# Antibody Fv variants against a bacterial ferredoxin

The surface of bacterial ferredoxin covered by this antibody Fv is made largely of loops and the short strands beside them. It mixes hydrophobic and acidic side chains with exposed backbone that is available for hydrogen bonding.

Target sequence: MSIQKTPVIDLGCCNQCGVCIDVAPHVFKINDAGYVDILSLDSYEDDEDILEAVKNCPKDCISWE

Starting Fv: VH: EVQLVQSGAEVKKPGASVKVSCKASGYTFTHSTMHWVRQAPGQGLEWIGYIFPGSGTTYYRRKFQGRVTMTADTSTSTVYMELSSLRSEDTAVYYCARLEVSELAFPYWGQGTLVTVSS VL: DVQVTQSPSSLSASVGDRVTITCRSSQSALNYQGKDLLSWYLHKPGKAPQLLIYEGSNRASGVPDRFSGSGSGTDFTLTISSLQPEDFATYYCQQADESDITFGQGTKVEIK

Folding the sequences together gives this model.
Amino acid sequence: MSIQKTPVIDLGCCNQCGVCIDVAPHVFKINDAGYVDILSLDSYEDDEDILEAVKNCPKDCISWE
Amino acid sequence: EVQLVQSGAEVKKPGASVKVSCKASGYTFTHSTMHWVRQAPGQGLEWIGYIFPGSGTTYYRRKFQGRVTMTADTSTSTVYMELSSLRSEDTAVYYCARLEVSELAFPYWGQGTLVTVSS
Amino acid sequence: DVQVTQSPSSLSASVGDRVTITCRSSQSALNYQGKDLLSWYLHKPGKAPQLLIYEGSNRASGVPDRFSGSGSGTDFTLTISSLQPEDFATYYCQQADESDITFGQGTKVEIK
Repeated sequence: MSIQKTPVIDLGCCNQCGVCIDVAPHVFKINDAGYVDILSLDSYEDDEDILEAVKNCPKDCISWE
Repeated sequence: EVQLVQSGAEVKKPGASVKVSCKASGYTFTHSTMHWVRQAPGQGLEWIGYIFPGSGTTYYRRKFQGRVTMTADTSTSTVYMELSSLRSEDTAVYYCARLEVSELAFPYWGQGTLVTVSS
Repeated sequence: DVQVTQSPSSLSASVGDRVTITCRSSQSALNYQGKDLLSWYLHKPGKAPQLLIYEGSNRASGVPDRFSGSGSGTDFTLTISSLQPEDFATYYCQQADESDITFGQGTKVEIK
């Protein structure tokens, strides 16, 4: 299976508090159009900062696909 | 509820600068990007860029880079847009608009600020 | 290099008419979540723009049922099923992607 899991943010849920950006700035940012987005990485697996971002999202809007 | 109140109309000469303010209320100021959009006479809407008050992150469309500066004052919940080296083609109504992340659109706009650049 | 083109640029219509405005983009508005990042606004001189439709087809809060949005990808349509006196205005579509926000050039709806 060549498909890897990626984190996704449910933008209908998100209030853009910035916690995920603070915890995992190599993954989460405000993009050039002005909303929270996910940076492209070779792999998101076993990244402890992503796991912390998921855990600490106050609205629980981050999941894996 | 959500309100965006802008500063009053300005008349400027070419080469000067203008600073327009947008005071926000009714939401968490640091959690939404504030965008600026202008409309010159007889023209459509033109997006300029944004500031994210939570971090101070800014992004300006390439056409405006070098001439526009956006700042935010969290103590007054106010965003400022300064445009320098004014030309006659900068004559426009300038709007601030709050991006709503759940819609990825602008349901909230300021009332607009007319900036007139005349020699 | 996203280009967003509305058609027609202007039209004349009477109260009660069905009005259709199209928006075509050089790049798909569909994001990785399967949502079309395309919005429609109404704008009258001296007033702020008013959001009508977001995500291609969702009516914004307080927007009457006569406004509907349809389409996907690169081609979108705003329909006003029965034009009312307050609907004479200029309409804009707006696309967002990760790098830019682009408005169409506008469609002016005038009284016949």

All structures and binding outcomes here are computational estimates, and none was measured. Residues are numbered sequentially along each chain, without an antibody numbering scheme.

In the starting model, the heavy-chain CDRs covered target Leu11, Gln16, Cys17 and the stretch from Ile30 to Tyr35. The light-chain CDRs reached target Ile9, Asp32 and Ala33. Each variant was compared with the parent sequence, meaning the best design up to that point.

Variant 1. Light-chain S99T changed a CDR-L3 serine that only grazed target Asp32 and Ala33. Predicted binding was essentially unchanged, and the parent sequence was kept. Threonine made the same marginal contacts, so its extra methyl group probably found little to pack against.

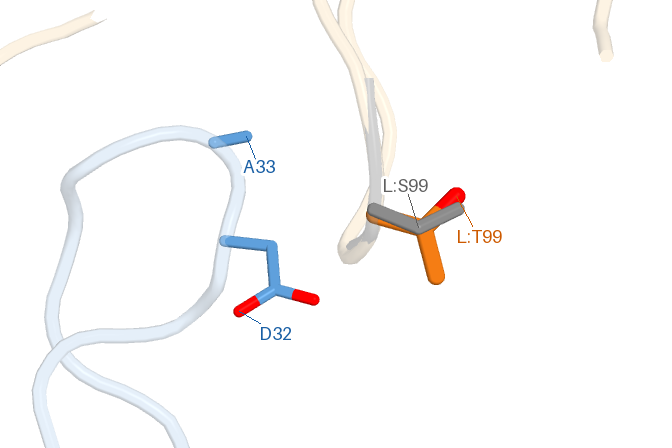
Light-chain S99T, with the old side chain in gray, the new one in orange, and target Asp32 and Ala33 in blue. Here and below, any dashes link polar atoms that lie close in one sampled model; the discussion ignores those that don't recur across predictions.

Variant 2. Heavy-chain L104F put an aromatic ring in place of a CDR-H3 leucine that rested against target Leu11 and Tyr35. The modelled interaction got much weaker, and leucine stayed. The variant could not be placed reliably on the target. Phenylalanine is hydrophobic too, so the likely problem was shape: a broad, rigid ring may not fit beside these two target side chains.

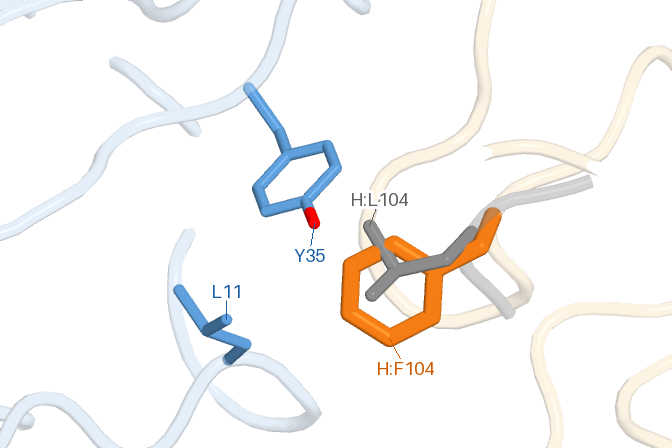
Heavy-chain L104F beside target Leu11 and Tyr35.

Variant 3. Heavy-chain G54Y added a side chain at a CDR-H2 position that had no consistent contact with the target. Predicted binding was stronger, and this variant became the parent sequence. The tyrosine lay against target Cys17, Gly18 and Asp22 and formed a hydrogen bond with that aspartate, which sits in a helix. It probably helped by extending the interface, since a flat ring can cover the backbone exposed at a glycine while its hydroxyl reaches a carboxylate.

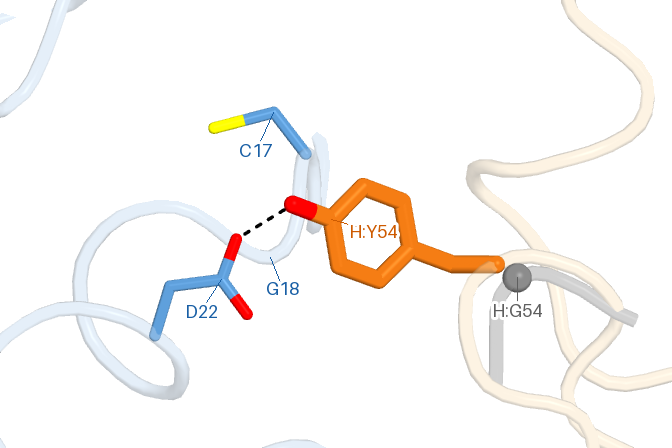
Heavy-chain G54Y with target Cys17, Gly18 and Asp22.

Variant 4. Heavy-chain V101G removed a CDR-H3 side chain that touched target Leu11 and Gln16. The result was a large predicted loss, so valine was retained. No dependable binding geometry emerged. Glycine would give up the valine's hydrophobic contact and make the loop more flexible, and either effect could have contributed.

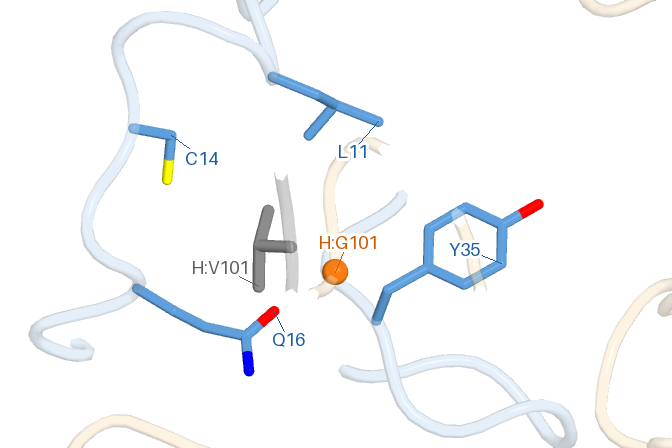
Heavy-chain V101G laid onto the parent's pose, with target Leu11, Cys14, Gln16 and Tyr35.

Variant 5. Light-chain L37F and S99R were made together. Leu37, in CDR-L1, packed against target Tyr35, while Ser99 lay at the fringe of target Asp32 and Ala33. Predicted binding was far weaker, and neither mutation was carried forward. The modelled complex was too uncertain to show new contacts. Phenylalanine may have crowded target Tyr35, or the long arginine may have fitted poorly despite the nearby aspartate, but the two effects could not be separated.

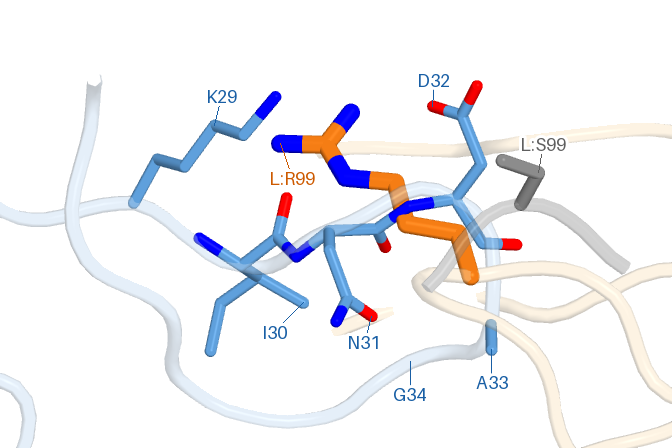
Light-chain S99R superposed on the parent's pose, with target residues Lys29 to Gly34.

Variant 6. Heavy-chain L104I exchanged the CDR-H3 leucine, which in this parent contacted target Tyr35, for its isomer. The modelled interaction got stronger, and the mutation joined heavy-chain Tyr54 in the parent sequence. Isoleucine still touched target Tyr35. Meanwhile, heavy-chain Leu99 lost its packing against target Gly34 and Tyr35, and heavy-chain Val101 lost its contact with target Leu11. The contacts therefore did not explain the gain. One possibility is that branching closer to the backbone favored a suitable loop shape.

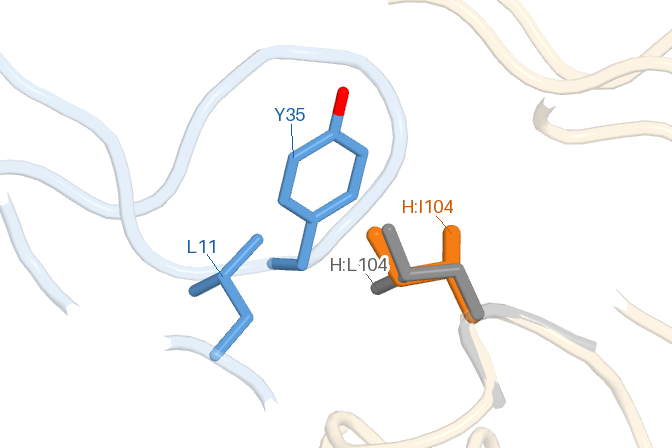
Heavy-chain L104I near target Leu11 and Tyr35.

Variant 7. Heavy-chain H31N and T33N placed two asparagines in CDR-H1. His31 had lain along target Asn15, Gln16 and Cys17, with its backbone hydrogen-bonded to Gln16. Thr33 had touched target Gly34 and bonded to its backbone. The pair gave a large predicted loss and was dropped. The Fv had no well-defined position on the target. Asparagine can form hydrogen bonds, but it may have reproduced neither the surface of the histidine ring nor the geometry of the threonine hydroxyl. Either mutation could have been responsible.

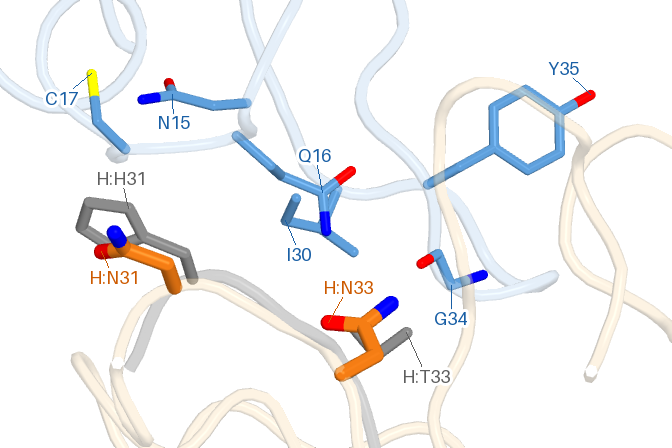
Heavy-chain H31N and T33N laid onto the parent's pose, with target Asn15, Gln16, Cys17, Ile30, Gly34 and Tyr35.

Variant 8. Heavy-chain Y54Q was combined with heavy-chain L99I in CDR-H3. The tyrosine covered target Cys17, Gly18 and Asp22, whereas the leucine by now only brushed target Ala33, Gly34 and Tyr35. Predicted binding was weaker, and the parent sequence stood. Gln54 bonded to the backbone of target Cys17 but lacked the ring's packing and its bond to target Asp22, and Ile99 remained marginal. Heavy-chain Val101 regained target Leu11, while heavy-chain Phe52 lost target Gln16. Removal of the ring is a plausible cause, although it was not tested alone here.

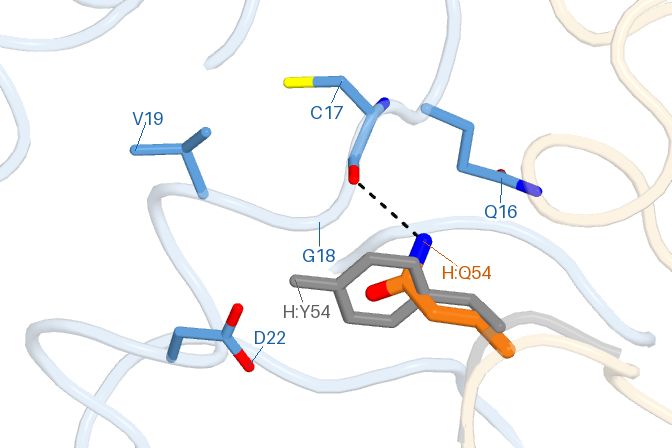
Heavy-chain Y54Q with target Gln16, Cys17, Gly18, Val19 and Asp22.

Variant 9. Heavy-chain Y54R replaced the same tyrosine, and light-chain E98D shortened a CDR-L3 glutamate. That glutamate had packed against target Asn31 and made backbone-to-backbone hydrogen bonds with target Asp32 and Ala33. The modelled interaction became much weaker, and both mutations were set aside. Arg54 touched target Cys17 and Gly18, bonded to the Cys17 backbone and formed a salt bridge with target Asp22. Asp98 kept only the bond to target Asp32, and light-chain Gln33 gained contact with target Leu11. A looser hold on the target's Asn31 to Ala33 segment may have mattered, but this variant alone could not apportion the loss.

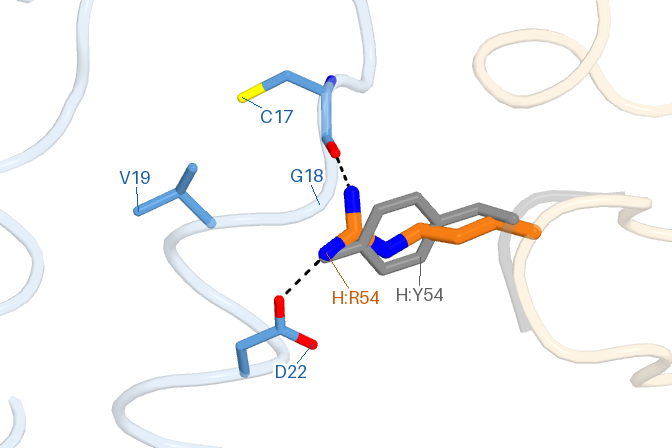
Heavy-chain Y54R with target Cys17, Gly18, Val19 and Asp22.

Variant 10. Light-chain Q33W replaced a CDR-L1 glutamine that was hydrogen-bonded to the backbone of target Ile9, in a strand. A large predicted loss followed, and glutamine was kept. The model gave no trustworthy arrangement of the complex. Tryptophan probably could not reproduce the amide's hydrogen bond, and its bulk may have added to the cost.

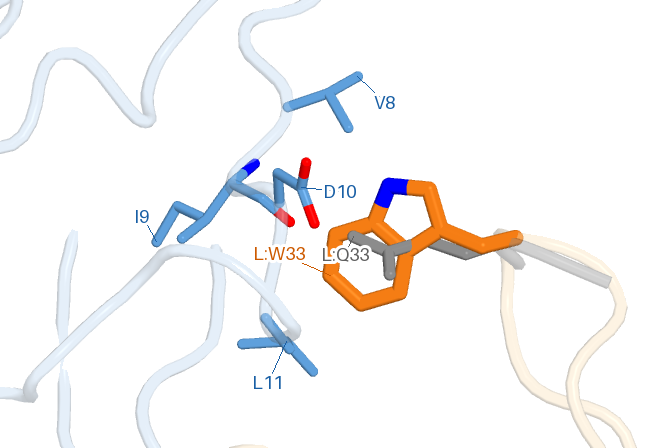
Light-chain Q33W superposed on the parent's pose, with target Val8, Ile9, Asp10 and Leu11.

Variant 11. Light-chain Q33L swapped that glutamine, the partner of target Ile9, for a nonpolar residue of similar size. Predicted binding was much weaker, leaving the parent sequence as it was. Leucine made no hydrogen bond and only skimmed target Val8 and Leu11. Together with the tryptophan result, this suggested that the missing polar contact was enough to hurt, even without extra bulk.

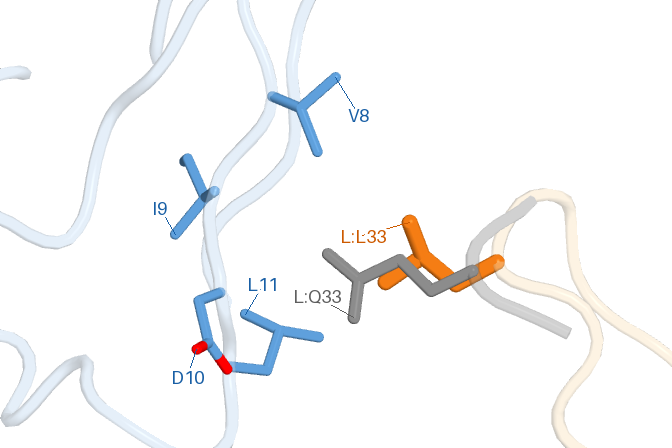
Light-chain Q33L beside target Val8, Ile9, Asp10 and Leu11.

Variant 12. Light-chain S99E introduced a negative charge where serine made glancing contact with target Asp32 and Ala33. The modelled interaction stayed about the same, and serine was retained. Glutamate was just as peripheral, although the backbone of light-chain Asp97 gained a hydrogen bond to target Tyr35. The new carboxylate may have pointed into solvent, which would explain its tolerance near an aspartate.

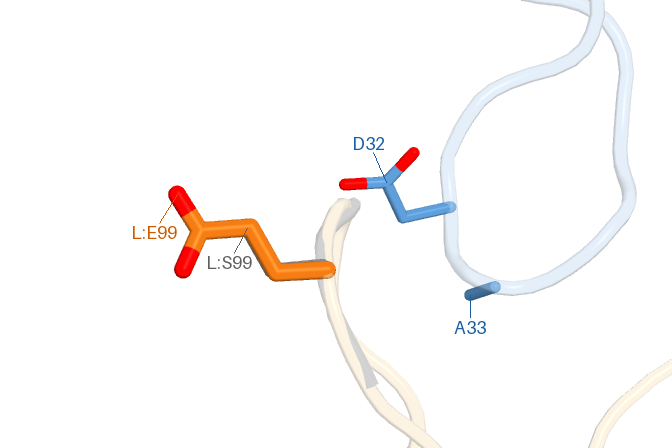
Light-chain S99E near target Asp32 and Ala33.

Variant 13. Heavy-chain I104M was paired with light-chain S99Y. The isoleucine sat against target Tyr35, and the serine scarcely reached target Asp32 and Ala33. Predicted binding weakened sharply, so neither mutation was adopted. No reliable pose was available to interpret. Flexible methionine may have supported CDR-H3 less well, or tyrosine may have been too bulky for a site that accepted threonine and glutamate.

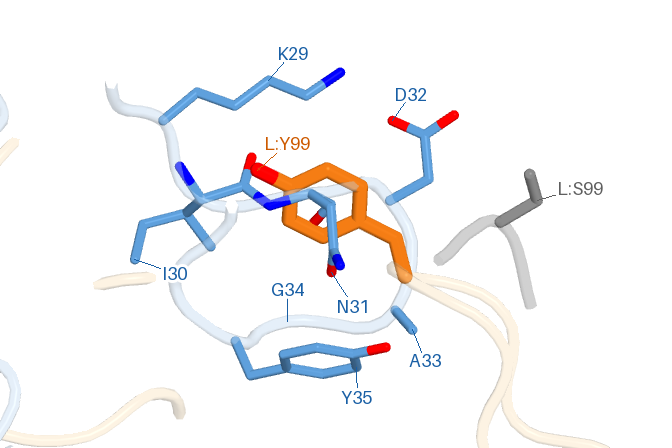
Light-chain S99Y laid onto the parent's pose, with target residues Lys29 to Tyr35.

Variant 14. Heavy-chain S102I enlarged a CDR-H3 serine that lay against target Gly12. This gave a predicted loss, and serine stayed. Isoleucine kept that contact, and both heavy-chain Val101 and light-chain Gln33 gained packing against target Leu11. The contacts did not account for the result, though a small polar residue may better suit this part of the loop.

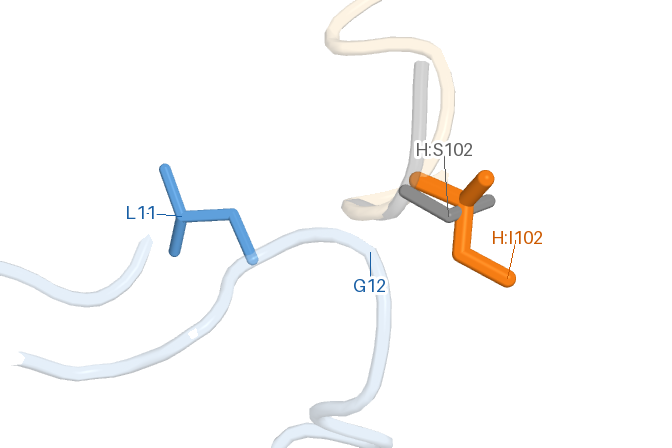
Heavy-chain S102I with target Leu11 and Gly12.

Variant 15. Heavy-chain Y54R was made alone, replacing the tyrosine that covered target Cys17 and Gly18 and bonded to target Asp22. The modelled interaction got weaker, and tyrosine was kept. Arginine made the same contacts as in variant 9, including the salt bridge. An exposed charge pair on a flexible side chain apparently did not make up for the ring's packing. Variant 9 had the same parent and a larger predicted loss, which suggested that light-chain E98D had carried a cost of its own.

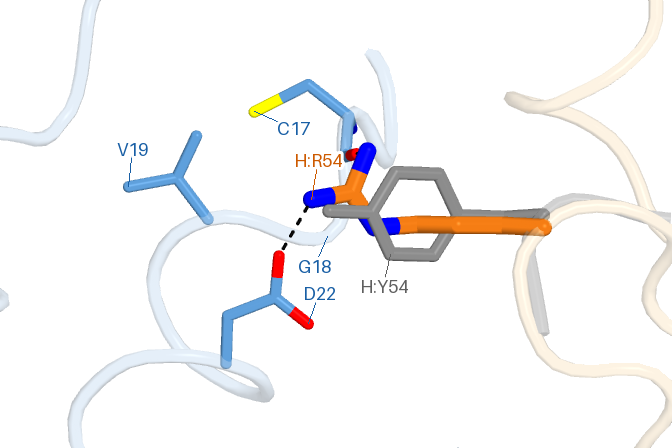
Heavy-chain Y54R beside target Cys17, Gly18, Val19 and Asp22.

Variant 16. Heavy-chain F52W was combined with light-chain N31G. Phe52, in CDR-H2, touched target Gln16 and Ile30, while Asn31, in CDR-L1, had no persistent target contact. Predicted binding was stronger, and both mutations entered the parent sequence. Trp52 packed against target Gly18, Ile21 and Ile30, and light-chain Gly31 made no steady contact. Heavy-chain Leu99 regained target Tyr35, and both heavy-chain Ile104 and light-chain Tyr32 picked up target Leu11. The larger ring may have helped by spanning two target isoleucines, but glycine could also have let CDR-L1 settle differently, so neither mutation could be credited alone.

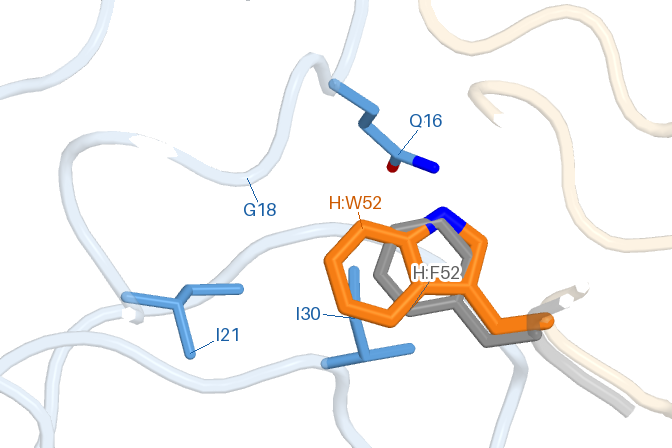
Heavy-chain F52W with target Gln16, Gly18, Ile21 and Ile30.

Variant 16 was the best design overall, carrying heavy-chain F52W, G54Y and L104I and light-chain N31G. Its predicted binding was much stronger than that of the starting Fv, and its interface was modelled with moderate confidence.

Final Fv: VH: EVQLVQSGAEVKKPGASVKVSCKASGYTFTHSTMHWVRQAPGQGLEWIGYIWPYSGTTYYRRKFQGRVTMTADTSTSTVYMELSSLRSEDTAVYYCARLEVSEIAFPYWGQGTLVTVSS VL: DVQVTQSPSSLSASVGDRVTITCRSSQSALGYQGKDLLSWYLHKPGKAPQLLIYEGSNRASGVPDRFSGSGSGTDFTLTISSLQPEDFATYYCQQADESDITFGQGTKVEIK

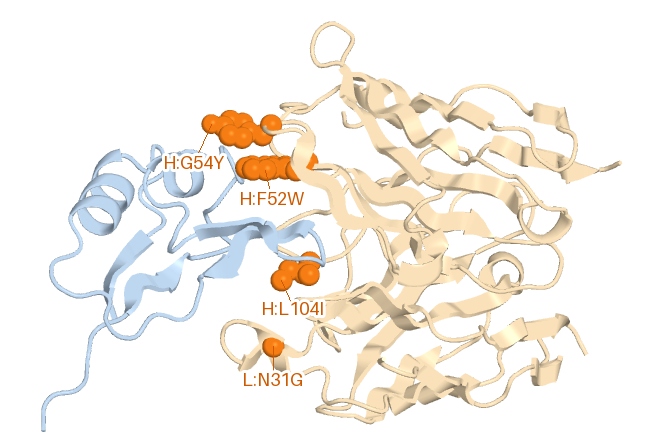
The whole final complex, with the target in pale blue, the binder in pale orange and the side chains that differ from the start as orange spheres.

Against this ferredoxin, the predictions favored an aromatic heavy-chain CDR-H2. Tyr50 covered the target segment from Ile30 to Gly34, Tyr59 met target Asp32, and Trp52, introduced alongside light-chain Gly31, reached target Ile21 and Ile30. At heavy-chain position 54, tyrosine combined packing with a hydrogen bond to target Asp22 and was preferred to glycine or arginine. Around target Leu11 and Tyr35, the models favored branched aliphatic residues, notably heavy-chain Val101 and Ile104, with a small serine at heavy-chain position 102.

The predictions also favored preserving the hydrogen bonds made by heavy-chain His31 and Thr33 and light-chain Glu98, though these residues were changed only in double mutants. A polar partner for the backbone of target Ile9 appeared important as well: light-chain Gln33 filled that role in earlier parents, and light-chain Tyr32 did so in the final model. Light-chain position 99 accepted threonine or glutamate without benefit, while arginine and tyrosine there appeared only in pairs with large predicted losses. The clearest single changes to avoid were phenylalanine at heavy-chain 104, glycine at heavy-chain 101 and hydrophobic replacements for light-chain Gln33.